# Substitutions in a nanobody against a YkgJ family cysteine cluster protein

The surface this nanobody covers on its target, a bacterial YkgJ family cysteine cluster protein, is mostly helical, with an adjoining loop. It mixes aliphatic and aromatic side chains with charged and polar ones.

Target sequence: MNTFPCTVCGACCKSINGIKELQNFNKNGICVHLKEDNTCAIYDTRPMICKIDEIYQKYFSQYYKKNDFYNENIKICNELQKKFKLNKKFRIKLIKEI

Starting nanobody: DVQLVESGGGLVQPGGSLRLSCAASGFTDSIKSMGWFRQAPGKEREFIGGINAVTGSTYYAVSVKGRFTISRDNSKNTLYLQMNSLRPEDTAVYYCAASLSPGRVPFEQYDYWGQGTLVTVSS

Co-folded model of the target and the binder:
């Protein structure tokens, strides 16, 4: 898979406490650039830590196959969605390796 | 606010095994990732492996894959490094590190570090 299969659920943008790269955007754990429709107001200029495809290539490609890395992040997304009690339509299916 | 204390270092013969422990205290529920680093005399610090504290998945540098195993006991807030088939080039001070950020942060941005424990592999 070429890109991370984000469902635009907004959960990660509501969980930014402790993320150093996002501390200037942090208002009580919620990113100030998160819009009411769960999209990012600065999507194209997001910090590196928000760009999961670039994070994989720069830091994790020697440790994971791409789909394995995406599956780790899918699990995190789904756990955050459960924590926020989001509709199951936002859940992301794990990527099967064949 | 998180303290990390390594233990279990020592002298071991080539081919031997050693288990390192990293006891975490303080705000341990906030830890999102942990890792092991090592630094041999005169060399730069090397990342050897880590654990995603949210998913429990582990990953390793090529130099140690298949010989070292990382595990975590959440009930004791302790990270372990099981080192098997040790070689003289594994001689180093071993450091435990932790981050409150998700397990996809760059390795250089770990917030908390232990004091290190010396492992010497020599006959």
């Amino acid at each position: 898979m070429n890109t991370f299969p984000c469902t635009v659920c907004g959960a990660c943008c509501k969980s930014i406490n402790g993320i150093k790269e996002l501390q200037n955007f942090n208002k009580n754990g919620i990113c100030v650039h998160l819009k009411e429709d769960n999209t990012c107001a600065i999507y194209d200029t997001r910090p590196m830590i928000c760009k999961i495809d670039e994070i994989y290539q720069k830091y994790f490609s020697q440790y994971y196959k791409k789909n394995d890395f995406y599956n780790e992040n899918i699990k995190i997304c789904n756990e955050l969605q459960k924590k926020f009690k989001l509709n199951k339509k936002f859940r992301i299916k794990l990527i099967k390796e064949i | 606010d998180v303290q990390l204390v390594e233990s279990g270092g020592g002298l071991v013969q080539p081919g031997g095994s050693l288990r390192l422990s990293c006891a975490a205290s303080g705000f341990t529920d906030s830890i999102k990732s942990m890792g092991w680093f090592r630094q041999a005399p005169g060399k730069e610090r090397e990342f050897i492996g880590g654990i995603n504290a949210v998913t429990g998945s582990t990953y390793y540098a090529v130099s140690v894959k298949g010989r070292f195993t990382i595990s975590r006991d959440n009930s004791k807030n302790t990270l372990y490094l099981q080192m098997n088939s040790l070689r003289p080039e594994d001689t180093a001070v071993y450091y435990c590190a932790a981050s409150l950020s998700p397990g996809r942060v760059p390795f250089e941005q770990y917030d908390y570090w232990g004091q290190g424990t010396l492992v010497t592999v020599s006959s």

All structures and effects on binding are computed, not measured, and reflect how a structure prediction model judges the interface. Each mutant is compared with the parent, the best design so far, and its substitutions are kept only if it ranks higher. Numbering is sequential along each chain, with no antibody scheme.

## Arginine 104 to valine

This CDR3 mutant ranks lower than the parent. Arginine lies against target Ile55, whereas valine leaves the nanobody without a reliable placement. A side chain that branches next to the backbone may fit poorly here.

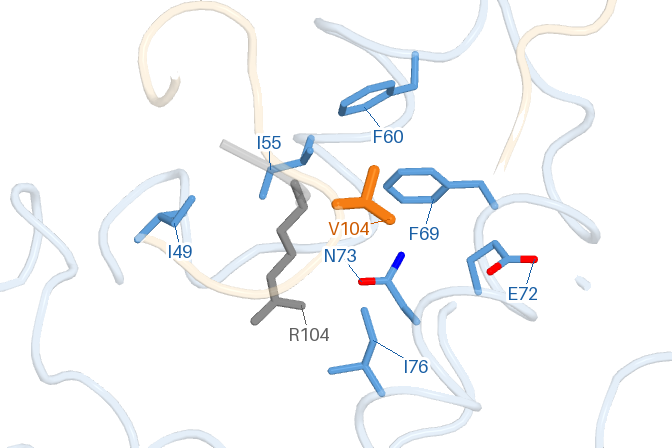
Arginine 104 to valine, with the old side chain gray, the new one orange and target residues, including Ile55 and Phe60, blue. Dashes in these pictures mark polar contacts in a single prediction; some don't hold up in repeat predictions, and the text doesn't count them.

## Asparagine 52 to tyrosine

Predicted affinity is lower with this CDR2 substitution. Asparagine only grazes target Glu72 and Ile76, and the mutant's position is uncertain, perhaps because there is little room for a ring.

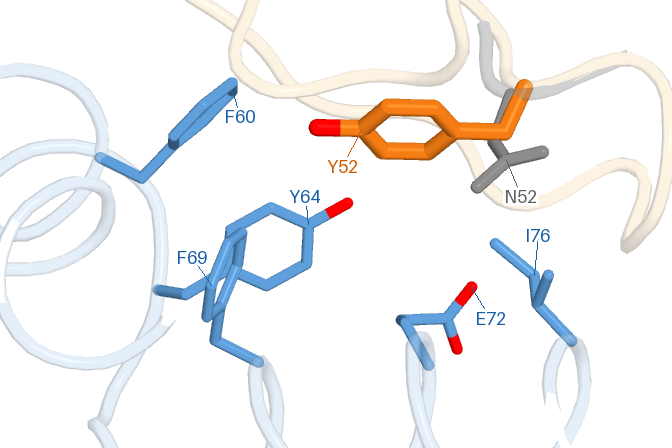
Asparagine 52 to tyrosine, overlaid on the parent's pose near target Glu72 and Ile76.

## Threonine 55 to tyrosine

The calculation disfavors this CDR2 mutant. Threonine hydrogen-bonds to target Glu72 and rests against Lys75. Tyrosine gives no dependable complex, and is probably too long to reproduce that bond.

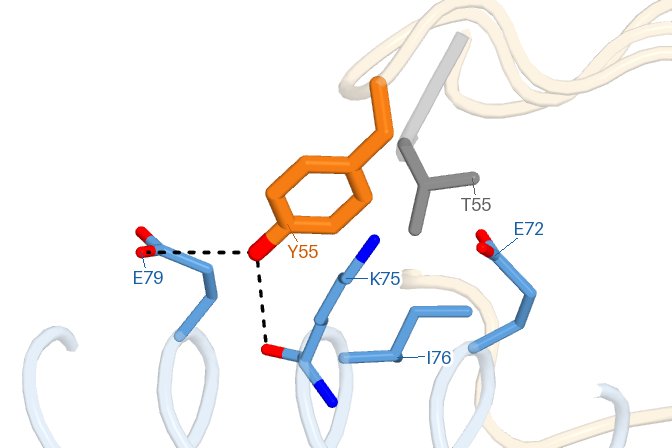
Threonine 55 to tyrosine, with target Glu72, Lys75, Ile76 and Glu79.

## Serine 101 to tryptophan

This CDR3 mutant ranks far higher and becomes the parent. Serine touches target Ile19. Tryptophan also reaches target Leu22, Ile49 and Cys50, and hydrogen-bonds to the backbone of Ile49. The indole seems to cover a hydrophobic patch that serine cannot span, while finding a partner for its ring NH.

Elsewhere, nanobody Asn52 gains a bond to the backbone of target Glu72, and nanobody Ser57 loses its bond to that residue. Nanobody Pro102 and Arg104 now meet target Cys12 and Phe60, respectively.

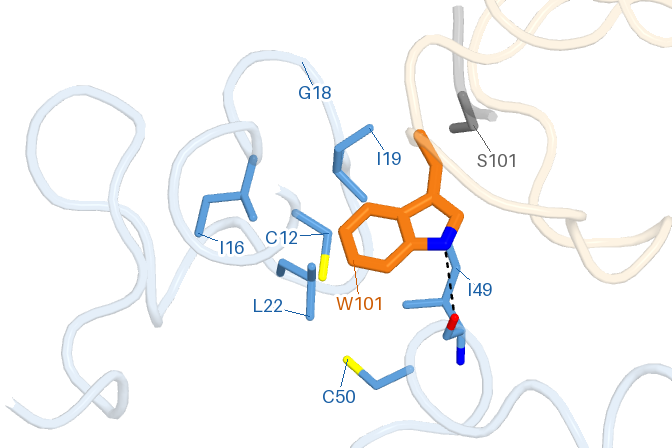
Serine 101 to tryptophan, with target Ile19, Leu22, Ile49 and Cys50.

## Glycine 103 to isoleucine and arginine 104 to alanine

The calculation favors this CDR3 pair, and both substitutions are carried forward. Glycine hardly reaches target Asn73 and Ile76, while isoleucine settles against target Cys50 and Ile52. Alanine retains arginine's contacts with target Phe60 and Phe69 but not Asn73, which now bonds to the backbone of nanobody Pro102.

Nanobody Trp101 trades target Cys50 for Ile16, and nanobody Glu108 releases target Tyr59. A better nonpolar fit may explain the gain, but neither substitution can be credited alone.

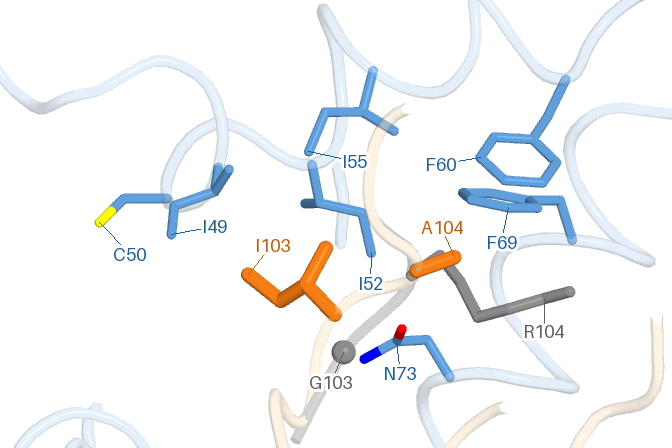
Glycine 103 to isoleucine and arginine 104 to alanine, with target Cys50, Ile52, Phe60 and Phe69.

## Isoleucine 103 to methionine and proline 106 to isoleucine

Predicted affinity is far lower for this CDR3 pair. In the parent, Ile103 meets target Cys50 and Ile52, and Pro106 meets target Tyr59. The mutant cannot be placed reliably. Proline restricts the backbone, so removing it may loosen the loop, though methionine could contribute too.

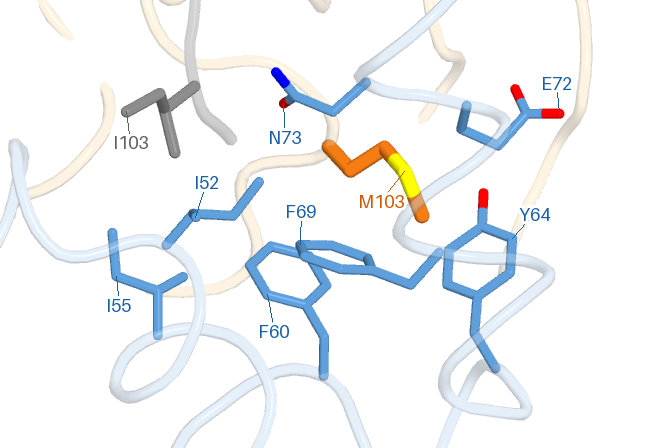
Isoleucine 103 to methionine, overlaid on the parent's pose near target Ile52 and Ile55.

## Isoleucine 103 to glutamate and aspartate 111 to leucine

Together, these CDR3 substitutions rank far lower, and no trustworthy pose emerges. Glutamate would bring a charge toward nonpolar target Ile52. Leucine replaces an aspartate that touches target Ile19 and Lys20 and bonds to the latter's backbone. Either change could be responsible.

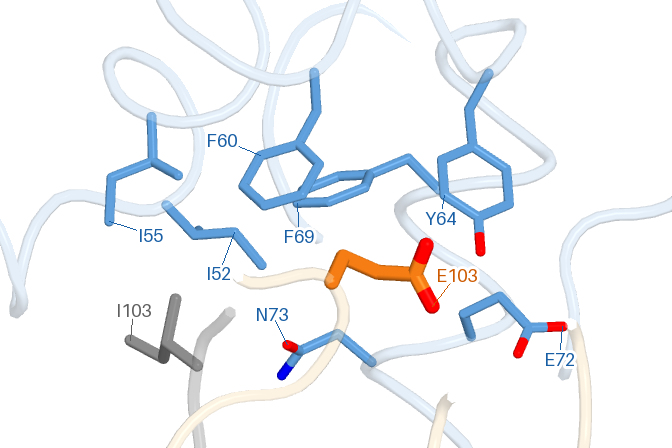
Isoleucine 103 to glutamate, overlaid on the parent's pose near target Ile52 and Phe60.

## Asparagine 52 to histidine and tyrosine 112 to leucine

This pair, in CDR2 and CDR3, is strongly disfavored by the calculation. Asparagine bonds to both the backbone and side chain of target Glu72. Histidine stays against target Glu72 and Ile76 but bonds to target Tyr64, while nanobody Ser57 switches from Tyr64 to Glu72. Nanobody Pro102 also loses its bond to target Asn73.

Nanobody Tyr112 only brushes target Gly18, and leucine makes no lasting contact. The rearranged hydrogen bonds are thus a plausible cause, though the substitutions are not separated.

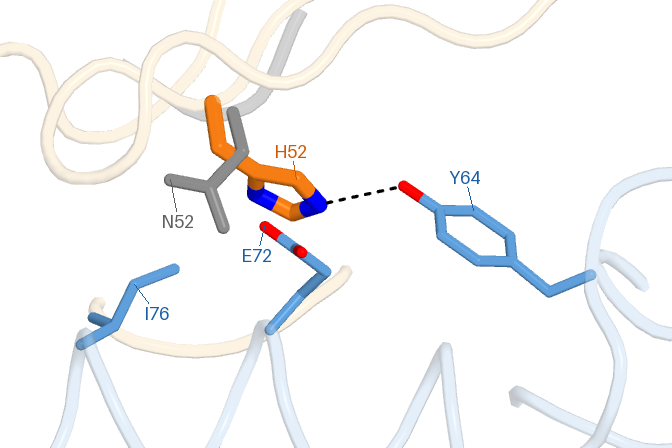
Asparagine 52 to histidine, with target Tyr64, Glu72 and Ile76.

## Serine 57 to tryptophan

Predicted affinity is essentially unchanged by this CDR2 substitution, so serine stays. Its hydrogen bond to target Tyr64 gives way to tryptophan packing against target Tyr64, Asp68 and Glu72, apparently an even trade.

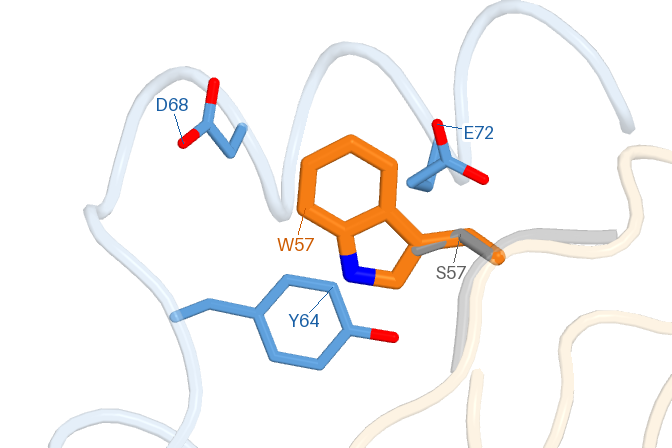
Serine 57 to tryptophan, with target Tyr64, Asp68 and Glu72.

## Valine 54 to leucine and phenylalanine 107 to leucine

The double mutant ranks lower. In CDR2, Leu54 keeps valine's contacts with target Ile76 and Glu79 and adds Lys75. In CDR3, Leu107 still meets target Phe60 and Tyr63. Nanobody Pro102 loses its bond to target Asn73, but the contacts do not clearly explain the decline.

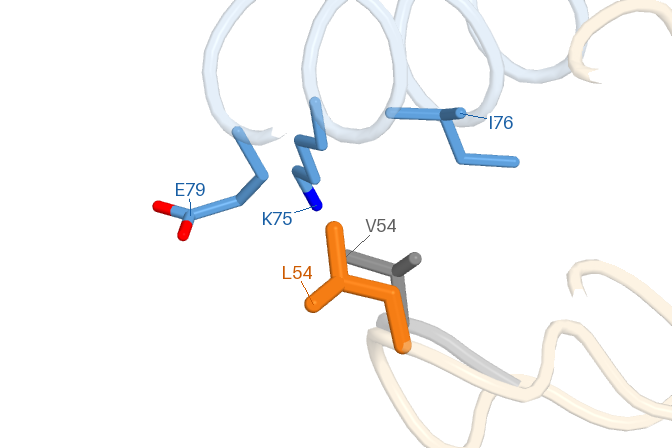
Valine 54 to leucine, with target Lys75, Ile76 and Glu79.

## Tyrosine 59 to phenylalanine

This CDR2 mutant ranks about level with the parent and is not kept. Both rings lie against target Phe60, Tyr63 and Tyr64, suggesting that the hydroxyl adds little.

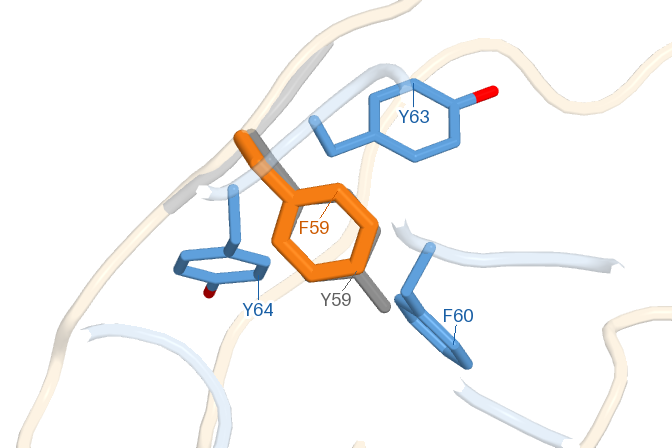
Nanobody tyrosine 59 to phenylalanine, with target Phe60, Tyr63 and Tyr64.

## Proline 106 to leucine

With this CDR3 substitution, predicted affinity is far lower. Proline rests on target Tyr59, while leucine yields no credible placement. Hydrophobicity alone seems insufficient, pointing to proline's compact ring or its hold on the backbone.

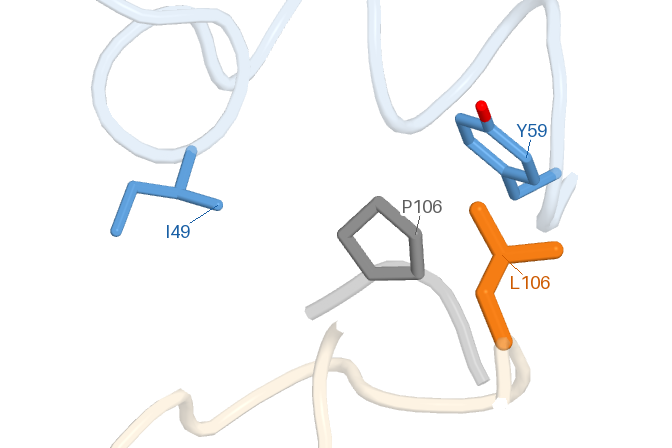
Proline 106 to leucine, overlaid on the parent's pose near target Ile49 and Tyr59.

## Isoleucine 103 to asparagine

The calculation is roughly indifferent to this CDR3 substitution, and isoleucine stays. Packing against target Cys50 and Ile52 gives way to glancing contact with Ile52 and Asn73. Nanobody Lys32 leaves target Ile76, and nanobody Pro102 loses its bond to target Asn73. Neither that bond nor isoleucine's packing appears essential.

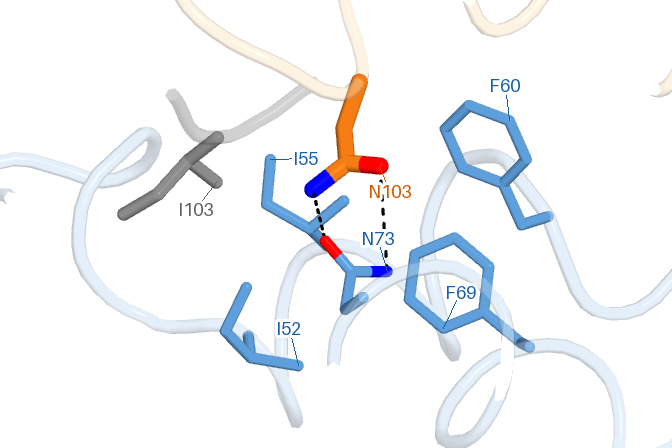
Isoleucine 103 to asparagine, with the parent overlaid on the new pose near target Ile52 and Asn73.

## Tyrosine 59 to lysine and proline 106 to phenylalanine

This CDR2 and CDR3 combination ranks far lower, with no settled pose. Lysine puts a charge where a ring meets target Phe60, Tyr63 and Tyr64, and phenylalanine replaces the proline on target Tyr59. Given the leucine mutant at 106, losing proline might suffice.

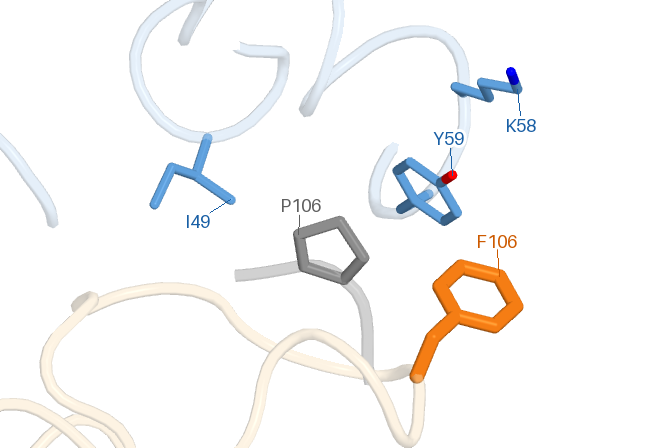
Proline 106 to phenylalanine, overlaid on the parent's pose near target Ile49, Lys58 and Tyr59.

## Proline 106 to glutamate

The calculation strongly disfavors this mutant. The nanobody shifts, and glutamate touches target Tyr63 instead of Tyr59. Nanobody Phe27 and Ser30 reach target Asn17, while nanobody Asn52 and Thr55 lose hydrogen bonds to target Glu72. These distant effects suggest that proline helps position the whole binder.

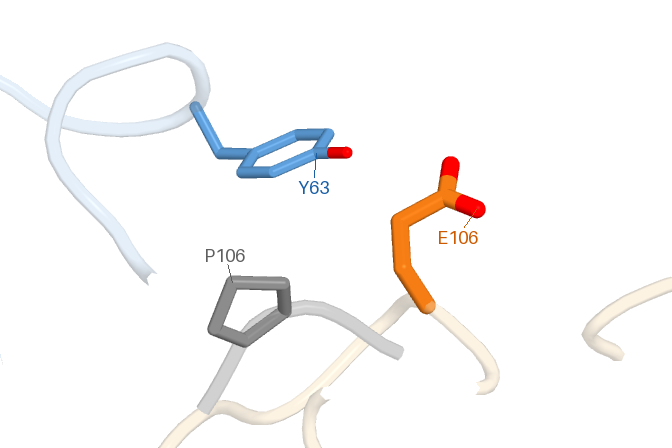
Proline 106 to glutamate, with the parent overlaid on the new pose near target Tyr63.

## Tyrosine 59 to tryptophan

Predicted affinity is far lower with this larger CDR2 ring. It still contacts target Phe60, Tyr63 and Tyr64, but nanobody Ser57 moves its bond from target Tyr64 to Glu72. The extra bulk may disturb CDR2, although the contacts hardly explain so large a drop.

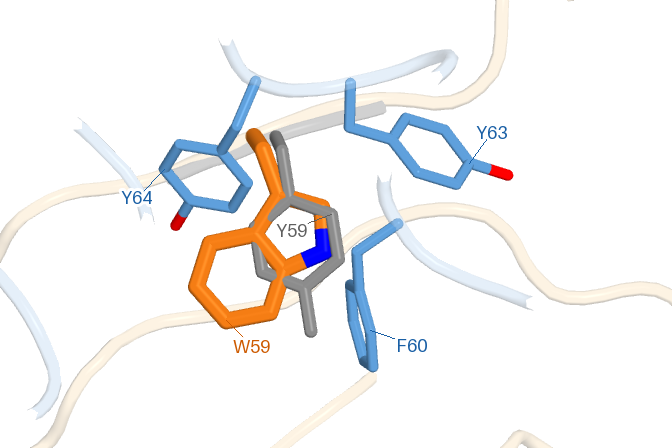
Nanobody tyrosine 59 to tryptophan, with target Phe60, Tyr63 and Tyr64.

## Glutamine 109 to threonine

This CDR3 mutant ranks higher and becomes the parent. Glutamine, bonded to target Glu21 in the starting design, by now only skims Glu21 and Ile49. Threonine sits against target Ile49, and nanobody Glu108 regains its bond to target Tyr59. A short, methyl-bearing side chain plausibly suits this nonpolar neighbor.

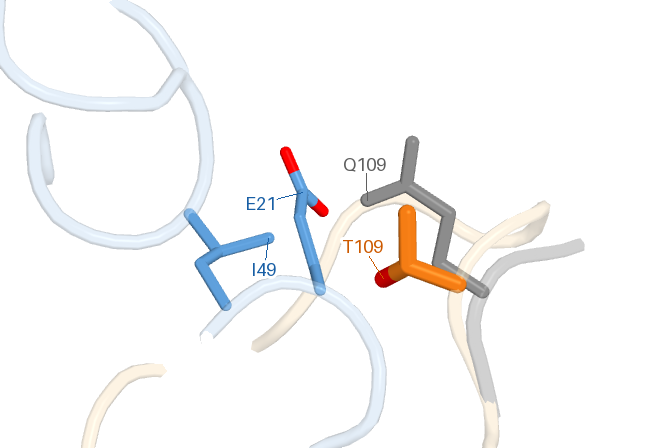
Glutamine 109 to threonine, with target Glu21 and Ile49.

## Tyrosine 59 to glycine

Removing this CDR2 side chain is strongly disfavored by the calculation. Of the contacts with target Phe60, Tyr63 and Tyr64, only a faint touch on Tyr64 survives. Nanobody Ser57 and Pro102 also lose their bonds to the target. A ring seems needed to cover this aromatic patch.

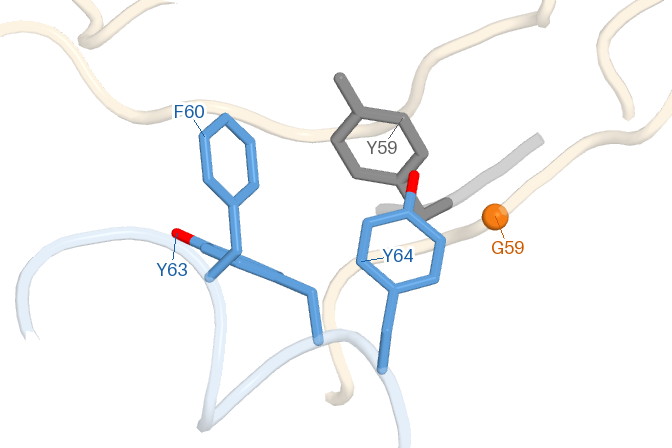
Nanobody tyrosine 59 to glycine, with target Phe60, Tyr63 and Tyr64.

## Phenylalanine 107 to isoleucine and threonine 109 to valine

This CDR3 pair ranks about the same, so the parent stands. Phenylalanine meets target Tyr59, Phe60 and Tyr63, whereas isoleucine has no consistent partner. Valine only grazes target Met48 and Ile49. Nanobody Val105 picks up target Ile49, while nanobody Ala104 and Pro106 lose some packing. The contacts do not explain why these losses cost so little.

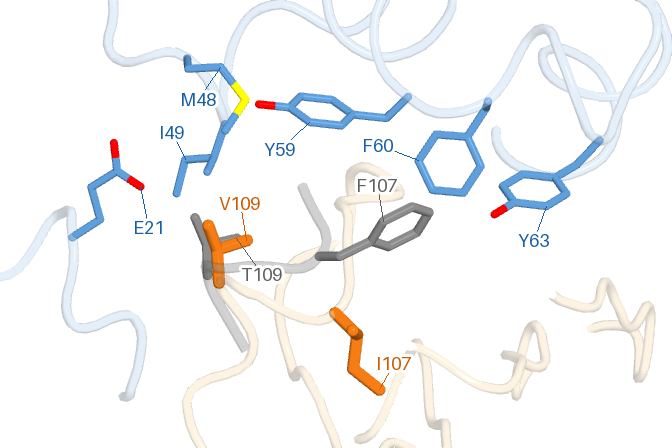
Phenylalanine 107 to isoleucine and threonine 109 to valine, with target Ile49, Tyr59, Phe60 and Tyr63.

## The resulting design and what the target wants

The best design ranks far higher than the start and has a confidently predicted interface. It carries serine 101 to tryptophan, glycine 103 to isoleucine, arginine 104 to alanine and glutamine 109 to threonine.

Final nanobody: DVQLVESGGGLVQPGGSLRLSCAASGFTDSIKSMGWFRQAPGKEREFIGGINAVTGSTYYAVSVKGRFTISRDNSKNTLYLQMNSLRPEDTAVYYCAASLWPIAVPFETYDYWGQGTLVTVSS

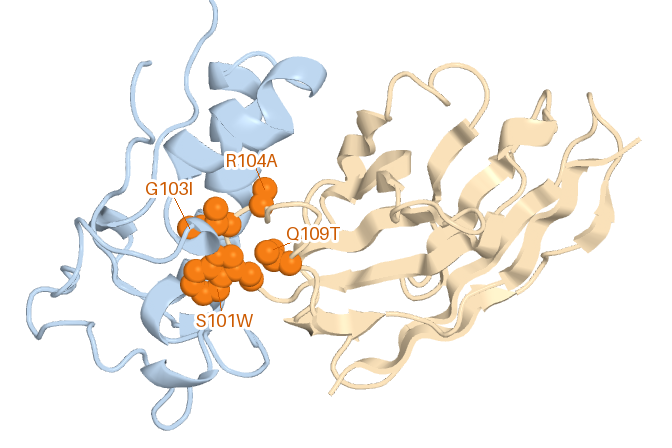
The final complex, with the target pale blue, the nanobody pale orange and side chains that differ from the start as orange spheres.

In CDR3, the predictions favor tryptophan at 101, spread over target Cys12, Ile16, Ile19, Leu22 and Ile49. They also favor proline at 106 against target Tyr59, threonine at 109 beside target Ile49, and the nanobody pair Ile103 and Ala104. In CDR2, they favor tyrosine or phenylalanine at 59 on the target's aromatic patch, and small hydrogen-bonding residues at 52 and 55 facing target Glu72.

The calculation tolerates tryptophan at nanobody position 57, asparagine at 103, and isoleucine at 107 together with valine at 109. It argues against replacing Pro106, removing or enlarging the ring at 59, putting valine at 104, and placing rings at 52 or 55.